Mutations in a minibinder against a Coprobacillaceae NusA N-terminal domain-containing protein

Target sequence: MASNRKFMSALNALCEEKGIEKDVFLEMLKESIAKAYKKNYMVPEANVRVEINEKTGKIRLFEIRTVVDDLEDEDLEVSLDEAHDINPNYQVGDIVETESDVD

Starting binder sequence: NKNKKSEEELEQKLEKLIKRLLRIADRIDKIDEKLKKAEKKPDHDEDEIKKLKKELKKYYDELYDILQKIFDAAKALKAARKQ

Predicted structure:
Amino acid sequence: MASNRKFMSALNALCEEKGIEKDVFLEMLKESIAKAYKKNYMVPEANVRVEINEKTGKIRLFEIRTVVDDLEDEDLEVSLDEAHDINPNYQVGDIVETESDVD
Amino acid sequence: NKNKKSEEELEQKLEKLIKRLLRIADRIDKIDEKLKKAEKKPDHDEDEIKKLKKELKKYYDELYDILQKIFDAAKALKAARKQ
């Protein structure tokens, strides 16, 4: 029976069982994923945004970096040359989101 | 200190559970892509579609189990930090 549930249906059932609001658990889950990702693949001060698809349970991670002309920390910054590979209109100081592959 | 050691163990458990969650989410996404492709063929392979749906069911069952374990670990960790 659970096998035919959407991700959100499974999450709703768990939240009802545990007496917690869905949005609260979802935000806790996103925060936990972001923290684990930064600990294993980046640095704690890195900026990561997590999306969870309500229909499929697909989890997407986006590394958020600032465009700079003198790259000092690849976890916080992206060079202007690299940013231009994504979009030639990027300028120093712009914020770039790049989707990470989930391991 | 016993509470600090227990907190560290819970943090490691939560990290492992998150890694498992990410692997399962990736498998679900890949199976869903295969299922969409198989269902779009004019000449459906019904055995392939049935097998993909069964595999997808397995991973949604695991997803529910992992979400429950993550909730329990996070709750235990929060309680350990208050002491």
């Amino acid at each position: 029976m659970a096998s035919n549930r959407k991700f959100m249906s499974a999450l709703n059932a768990l939240c009802e069982e545990k007496g917690i609001e869905k949005d609260v658990f979802l935000e806790m889950l996103k925060e936990s994923i972001a923290k684990a990702y930064k600990k294993n693949y980046m640095v704690p001060e890195a900026n990561v945004r997590v999306e969870i698809n309500e229909k499929t349970g697909k989890i997407r991670l986006f590394e958020i970096r600032t465009v700079v002309d003198d790259l000092e920390d690849e976890d916080l910054e992206v060079s202007l040359d690299e940013a231009h590979d994504i979009n030639p209109n990027y300028q120093v100081g712009d914020i770039v989101e790049t989707e990470s592959d989930v391991d | 200190n016993k509470n600090k050691k227990s907190e560290e163990e819970l943090e490691q458990k939560l990290e492992k559970l998150i890694k498992r969650l990410l692997r399962i989410a990736d498998r679900i996404d890949k199976i869903d892509e295969k299922l969409k492709k198989a269902e779009k063929k004019p000449d459906h392979d019904e055995d392939e579609i049935k097998k993909l749906k069964k595999e997808l069911k397995k991973y949604y069952d695991e997803l529910y189990d992992i979400l429950q374990k993550i909730f329990d670990a996070a709750k235990a960790l929060k309680a350990a930090r208050k002491q």

All structures and binding effects described here were computed, not measured.

Mutant 1. The mutation p.Lys57Glu reversed a charge on the binder's second helix. The starting design had no reliable placement on the target, so Lys57 had no assignable partners. Predicted binding was essentially unaltered. The mutant was no easier to place, and the starting design remained the parent sequence.

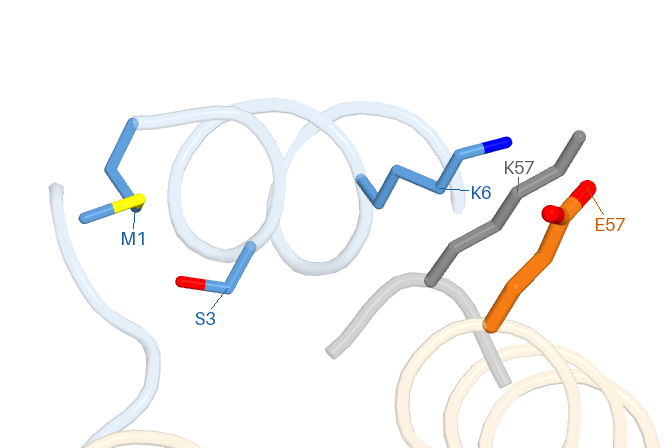
Close-up of p.Lys57Glu with target Met1, Ser3 and Lys6, showing the old side chain in gray, the new one in orange and target residues in blue. Throughout, dashed lines are the polar contacts of just the one model drawn; a bond that most other predictions lack is treated as absent in the text.

Mutant 2. The same lysine, without known contacts, was made neutral by p.Lys57Gln. The computed verdict was a roughly equivalent binder. The complex stayed undefined, suggesting that charge here was not the main obstacle. The mutation was dropped.

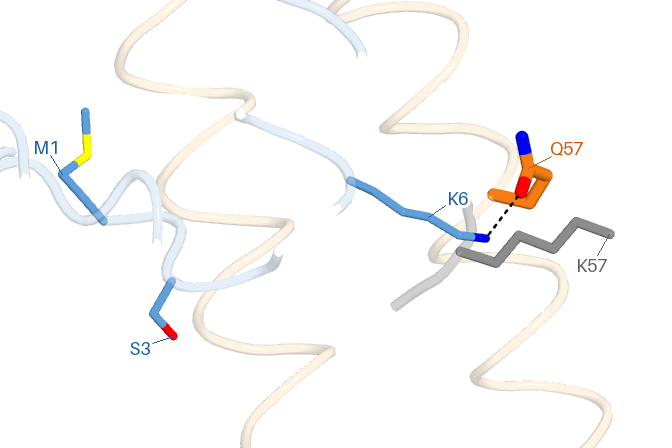
Close-up of p.Lys57Gln with target Met1, Ser3 and Lys6.

Mutant 3. Further along the second helix, p.Phe71Tyr added a hydroxyl to a ring whose partners were also unknown. With it in place, predicted binding rose. A defined complex emerged, with Tyr71 against target Ile20, Phe25 and Met28. Tyrosine may suit a greasy patch bordering solvent, though no hydrogen bond explained its advantage. This became the parent sequence.

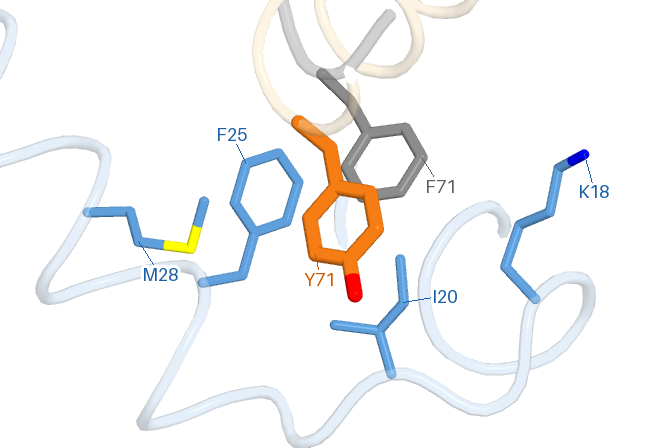
Close-up of p.Phe71Tyr with target Lys18, Ile20, Phe25 and Met28.

Mutant 4. This mutant combined p.Leu67Ile and p.Gln68Ile. On the second helix, Leu67 had nestled among target Ala10, Leu11, Phe25 and Leu29, while Gln68 lay against target Leu14 and Lys18. Relative to the parent sequence, the pair made a far poorer predicted binder. No dependable complex remained. Two beta-branched residues may have fitted the helix or the target badly, but their effects could not be separated. Both were discarded.

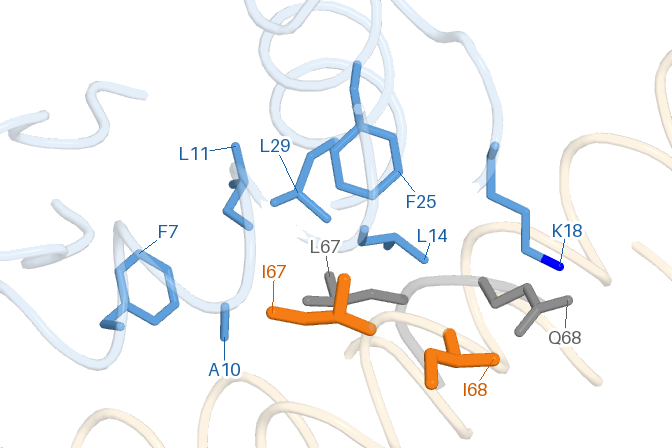
Close-up of p.Leu67Ile and p.Gln68Ile with target Phe7, Ala10, Leu11, Leu14, Lys18, Phe25 and Leu29.

Mutant 5. On the first helix, p.Asp29Thr replaced an aspartate that rested on target Ala2. Once it was introduced, the modelled interaction strengthened. Thr29 only grazed target Ser3 and Asn4, so the contacts did not explain the gain. The mutation joined the parent sequence.

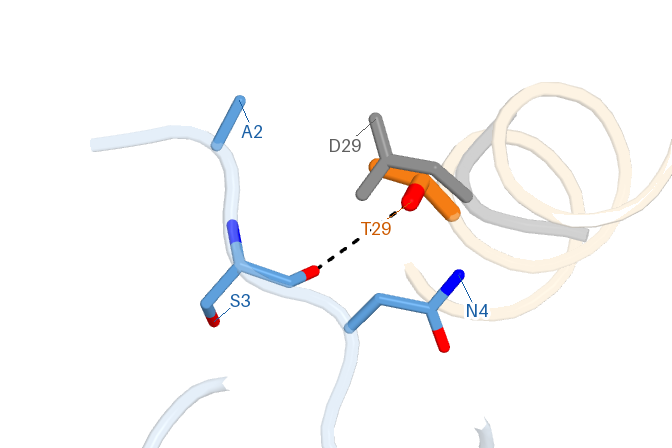
Close-up of p.Asp29Thr with target Ala2, Ser3 and Asn4.

Mutant 6. The mutation p.Tyr71Glu replaced the ring lying against target Ile20, Phe25 and Met28. It produced much weaker predicted binding. The binder lost its defined position, probably because a carboxylate covers less nonpolar surface and is costly to bury there. Tyr71 stayed.

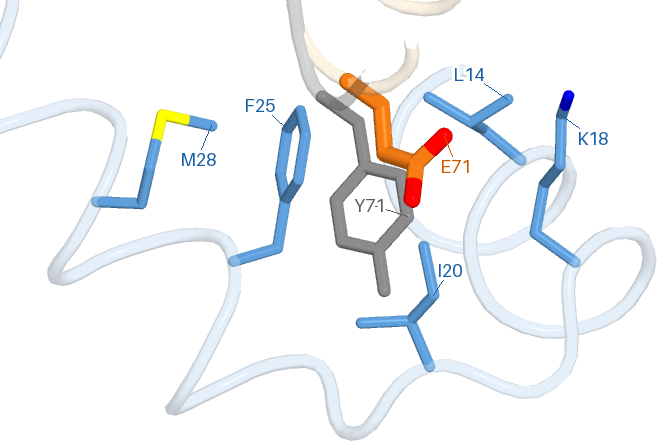
Close-up of p.Tyr71Glu with target Leu14, Lys18, Ile20, Phe25 and Met28.

Mutant 7. In p.Asp32Ile, the original first-helix residue had formed a salt bridge with target Lys6. The computed verdict was an impaired binder. Ile32 leaned on target Ser3 instead, and a hydrocarbon against a small polar residue was probably poor compensation for the charge pair. Asp32 was kept.

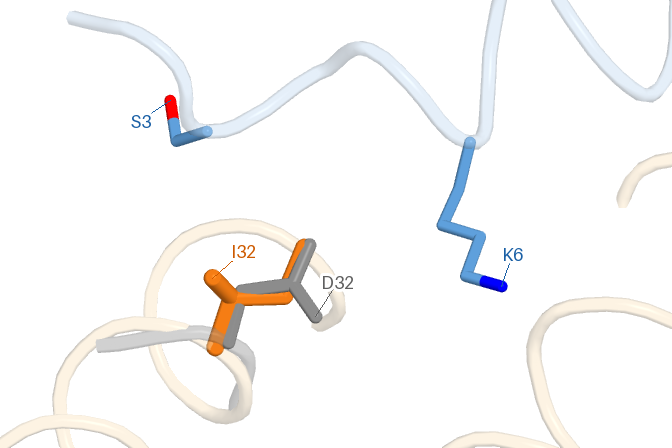
Close-up of p.Asp32Ile with target Ser3 and Lys6.

Mutant 8. Here p.Lys19Gln accompanied p.Arg81Gly. Lys19, on the first helix, had hydrogen-bonded to target Asn40, and Arg81, ending the second, sat near the like charge of target Lys35. With both mutations in place, predicted binding fell. Gln19 only brushed Asn40 and Gly81 had no lasting partner, although binder Tyr64 and Tyr71 gained contacts with target Ala10 and Lys18, respectively. The lost hydrogen bond, or glycine loosening the helix, may have outweighed any relief from repulsion. Neither mutation was kept.

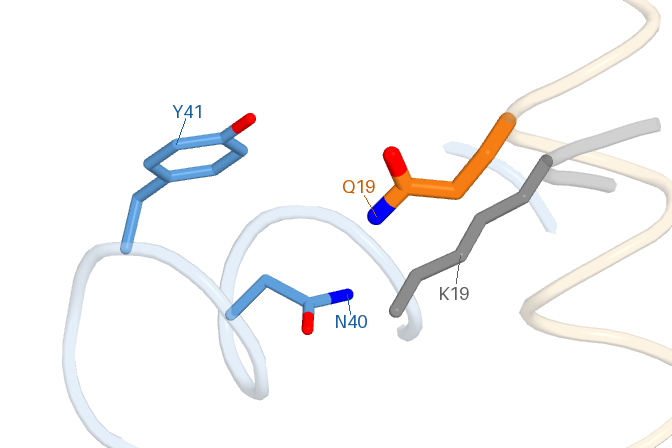
Close-up of p.Lys19Gln with target Asn40 and Tyr41.

Mutant 9. The mutation p.Tyr64Trp enlarged a second-helix residue that lay on target Ala13 and Leu14 and hydrogen-bonded to target Glu17. It made a far poorer predicted binder than the parent sequence. The complex could no longer be modelled reliably, perhaps because the indole was too bulky to sit against the target helix. Tyr64 was retained.

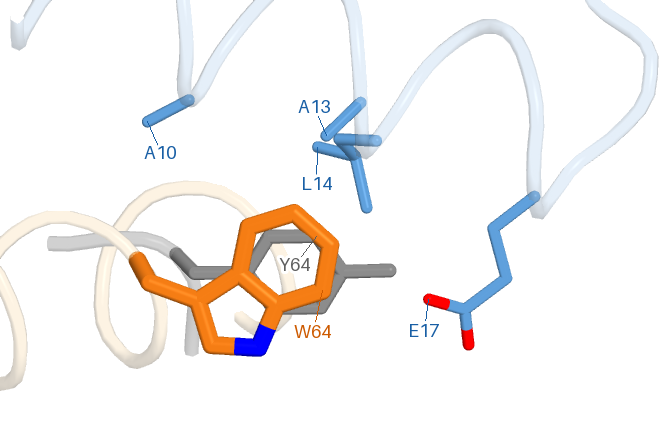
Close-up of p.Tyr64Trp with target Ala10, Ala13, Leu14 and Glu17.

Mutant 10. This mutant paired p.Ile28Val with p.Tyr64Leu. Ile28, on the first helix, had touched target Lys6, and Tyr64 had the contacts just described. The modelled interaction persisted at about the same strength. Val28 still reached Lys6, while Leu64 shifted to target Ala10. Binder Leu56 lost Lys6, and binder Tyr60 traded packing against target Ser9 for a hydrogen bond to it. The bond to target Glu17 thus appeared dispensable. The parent sequence stood.

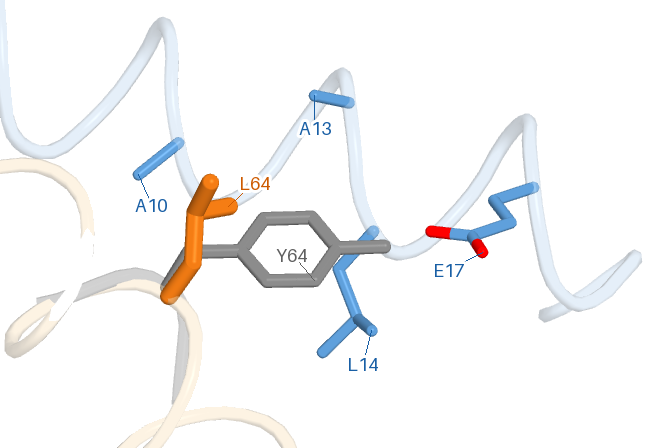
Close-up of p.Tyr64Leu with target Ala10, Ala13, Leu14 and Glu17.

Mutant 11. The mutations were p.Ala25Lys and p.Lys75Met, one on each helix. Ala25 had made a backbone hydrogen bond to target Asn4, and Lys75 had skimmed target Met28. Together they produced tighter predicted binding. Lys25 kept that bond, lay along target Asn4, Phe7 and Ile59, and hydrogen-bonded to the backbone of target Gly57. Met75 settled onto Met28, while binder Tyr60 stopped packing against target Ser9. Lysine's reach and methionine's nonpolar chain could each have helped, but neither was tested alone. Both entered the parent sequence.

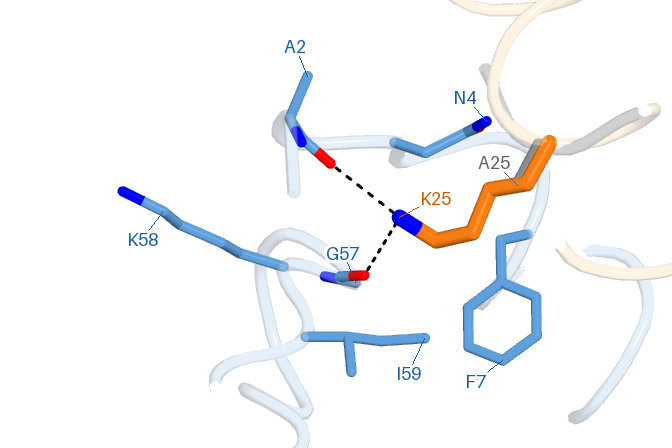
Close-up of p.Ala25Lys with target Ala2, Asn4, Phe7, Gly57, Lys58 and Ile59.

Mutant 12. Next, p.Leu22Phe was combined with p.Tyr60Lys. Leu22, on the first helix, had scarcely reached target Ile59, and Tyr60, on the second, had covered target Lys6 and Ala10. The computed verdict was a roughly equivalent binder. Phe22 engaged target Ile33, Ile59 and Val102, whereas Lys60 kept only Lys6. Binder Asp32 gained packing against Lys6, but binder Lys25 lost its packing and Thr29 its hydrogen bond with target Asn4. Gains and losses may have cancelled, and the pair was not adopted.

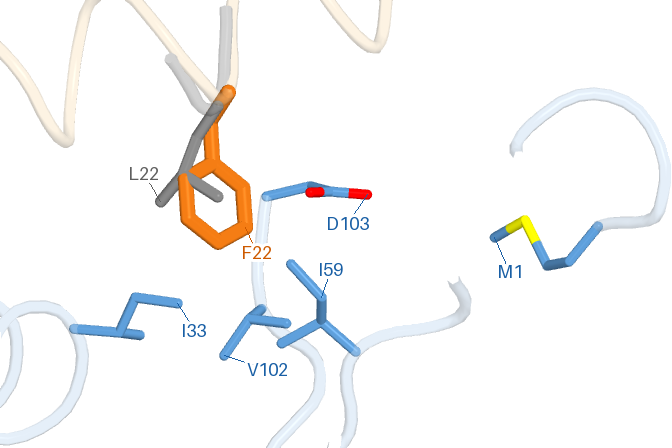
Close-up of p.Leu22Phe with target Met1, Ile33, Ile59, Val102 and Asp103.

Mutant 13. This mutant carried p.Gln12Asp and p.Tyr64Lys. Gln12, on the first helix, had grazed target Lys39, and Tyr64 had met target Ala13, Leu14 and Glu17. With both in place, predicted binding stayed about level. Asp12 also only grazed Lys39, Lys64 moved to target Ala10, and binder Glu15 gained contact with target Ala36. Neither new charge formed a salt bridge, which may explain the flat result. The parent sequence was unchanged.

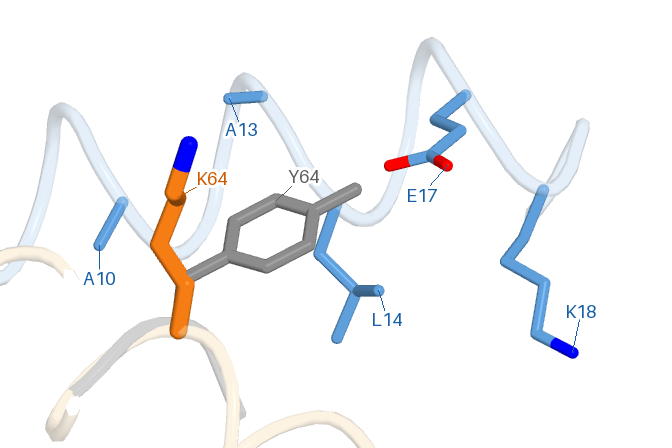
Close-up of p.Tyr64Lys with target Ala10, Ala13, Leu14, Glu17 and Lys18.

Mutant 14. On its own, p.Gln12Asp replaced the glutamine that fell just short of target Lys39. It made a predicted binder about equivalent to the parent sequence. Asp12 did form a salt bridge with Lys39 this time, but exposed charge pairs often add little because water competes for both partners. It was not kept.

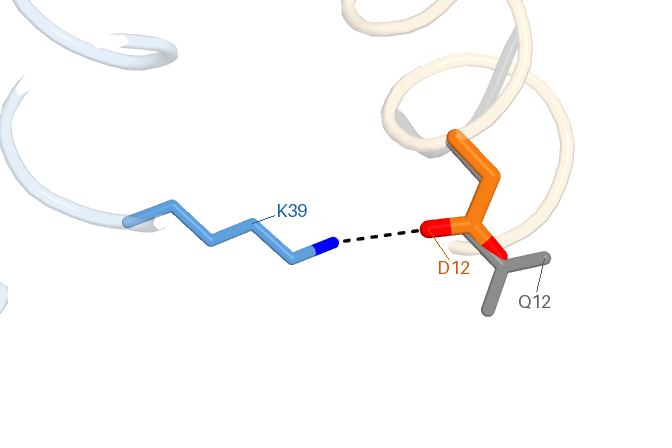
Close-up of p.Gln12Asp with target Lys39.

Mutant 15. Also taken singly, p.Tyr64Lys removed the ring from target Ala13, Leu14 and Glu17. The modelled interaction continued essentially unaltered. Lys64 lay on target Ala10, and binder Ile28 picked up target Asn4. Like leucine, lysine apparently offered enough hydrocarbon without tryptophan's bulk. Tyr64 remained.

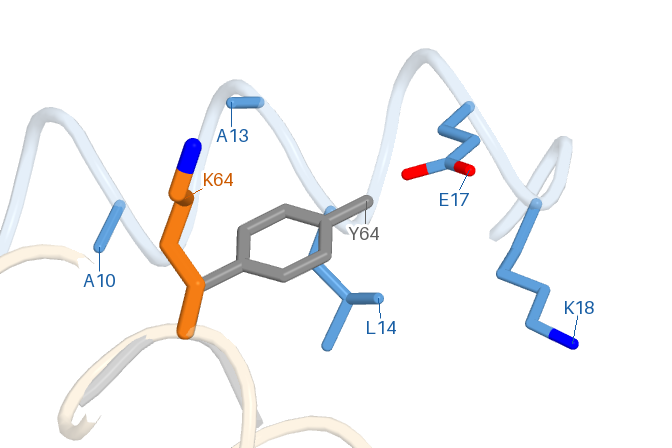
Close-up of p.Tyr64Lys with target Ala10, Ala13, Leu14, Glu17 and Lys18.

Mutant 16. Here p.Glu15Ala joined p.Tyr64Lys, which again displaced the ring. Glu15, on the first helix, had packed and formed a salt bridge with target Lys39, and hydrogen-bonded to target Asn40. The pair produced weaker predicted binding. Ala15 touched only target Ala36, and Lys64 target Ala10. Binder Lys19 lost its bond to Asn40, while binder Ile70 and Tyr71 left target Leu29 and Met28, respectively. Since p.Tyr64Lys alone was neutral, losing the glutamate's polar contacts was the likely cause. Both were discarded.

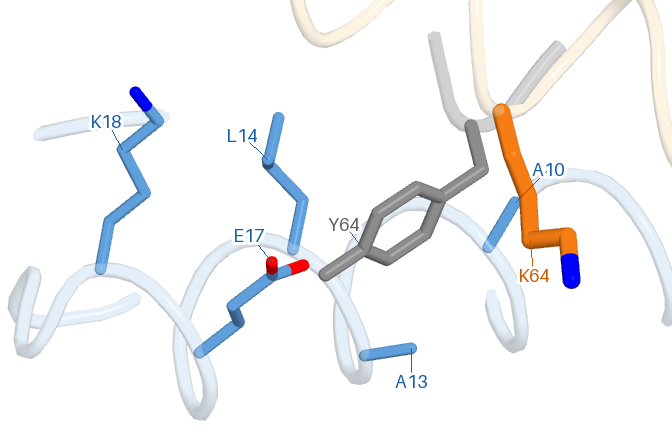
Close-up of p.Tyr64Lys with target Ala10, Ala13, Leu14, Glu17 and Lys18.

Mutant 17. The same p.Tyr64Lys was paired with p.Leu67Val, shortening a residue set among target Ala10, Leu11 and Phe25. The computed verdict was a severely impaired binder. No trustworthy complex remained. With the lysine tolerated alone, valine was the probable cause. As in mutant 4, a beta-branched residue apparently could not reproduce leucine's fit. The parent sequence stood.

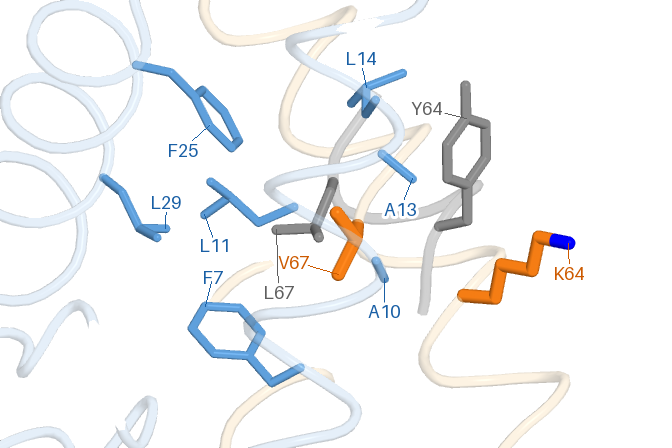
Close-up of p.Leu67Val and p.Tyr64Lys with target Phe7, Ala10, Leu11, Ala13, Leu14, Phe25 and Leu29.

Mutant 18. This mutant combined p.Lys19Asn with p.Leu22Phe. Lys19 had hydrogen-bonded to target Asn40, and Leu22 had hardly met target Ile59. With both in place, predicted binding rose. Asn19 preserved the bond, and Phe22 again reached target Ile33, Ile59 and Val102. Binder Ile28 and Thr29 gained contacts with target Ser3, and binder Asp32 with target Ala2. Binder Glu15 lost its bond to Asn40, and binder Lys25 its packing on target Asn4 and bond to target Gly57. Fuller hydrophobic packing plausibly helped, though neither mutation was isolated. Both were kept.

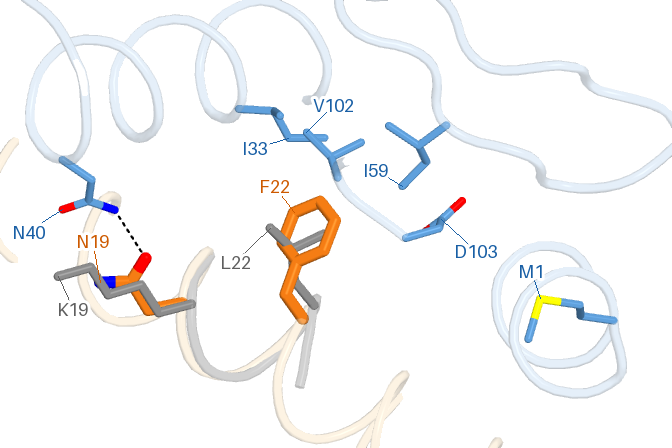
Close-up of p.Leu22Phe and p.Lys19Asn with target Met1, Ile33, Asn40, Ile59, Val102 and Asp103.

Mutant 18 was the best design, with a confidently modelled interface and far better predicted binding than the start. It carried p.Lys19Asn, p.Leu22Phe, p.Ala25Lys, p.Asp29Thr, p.Phe71Tyr and p.Lys75Met.

Final binder sequence: NKNKKSEEELEQKLEKLINRLFRIKDRITKIDEKLKKAEKKPDHDEDEIKKLKKELKKYYDELYDILQKIYDAAMALKAARKQ

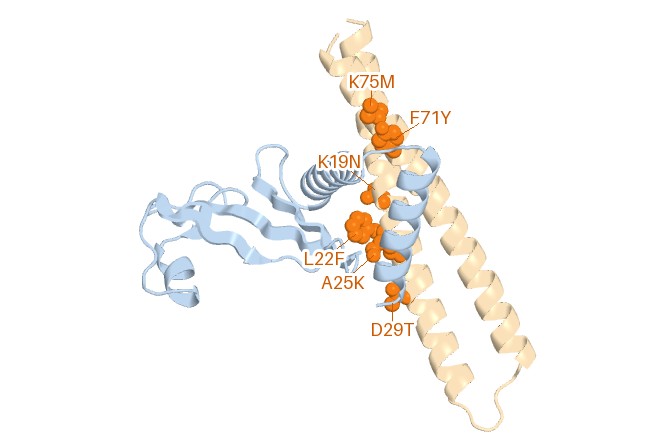
The whole final complex, with the target pale blue, the binder pale orange and side chains differing from the start as orange spheres.

The predictions favored a hydrophobic core spread across both binder helices. On the second, they favored leucine at 67, against target Phe7, Ala10, Leu11 and Phe25, and tyrosine at 71, against target Ile20, Phe25 and Met28. Binder Leu63, Ile70 and Met75 extended this surface. On the first helix, binder Ile18, Leu21 and Phe22 together covered target Phe7, Ile33, Ala36, Ile59 and Val102.

At the rim, the predictions favored glutamate at binder position 15 for target Lys39, a side chain at 19 that hydrogen-bonds to target Asn40, and threonine at 29 and aspartate at 32 near the target's N terminus. Binder Lys25, favored together with Met75, ended up bonded to target Asn4 and paired with target Asp103. Position 12 accepted glutamine or aspartate, and 64 accepted tyrosine, lysine or leucine. The changes to avoid, by these predictions, were tryptophan at 64, beta-branched residues at 67, glutamate at 71 and nonpolar replacements for the acids at 15 and 32.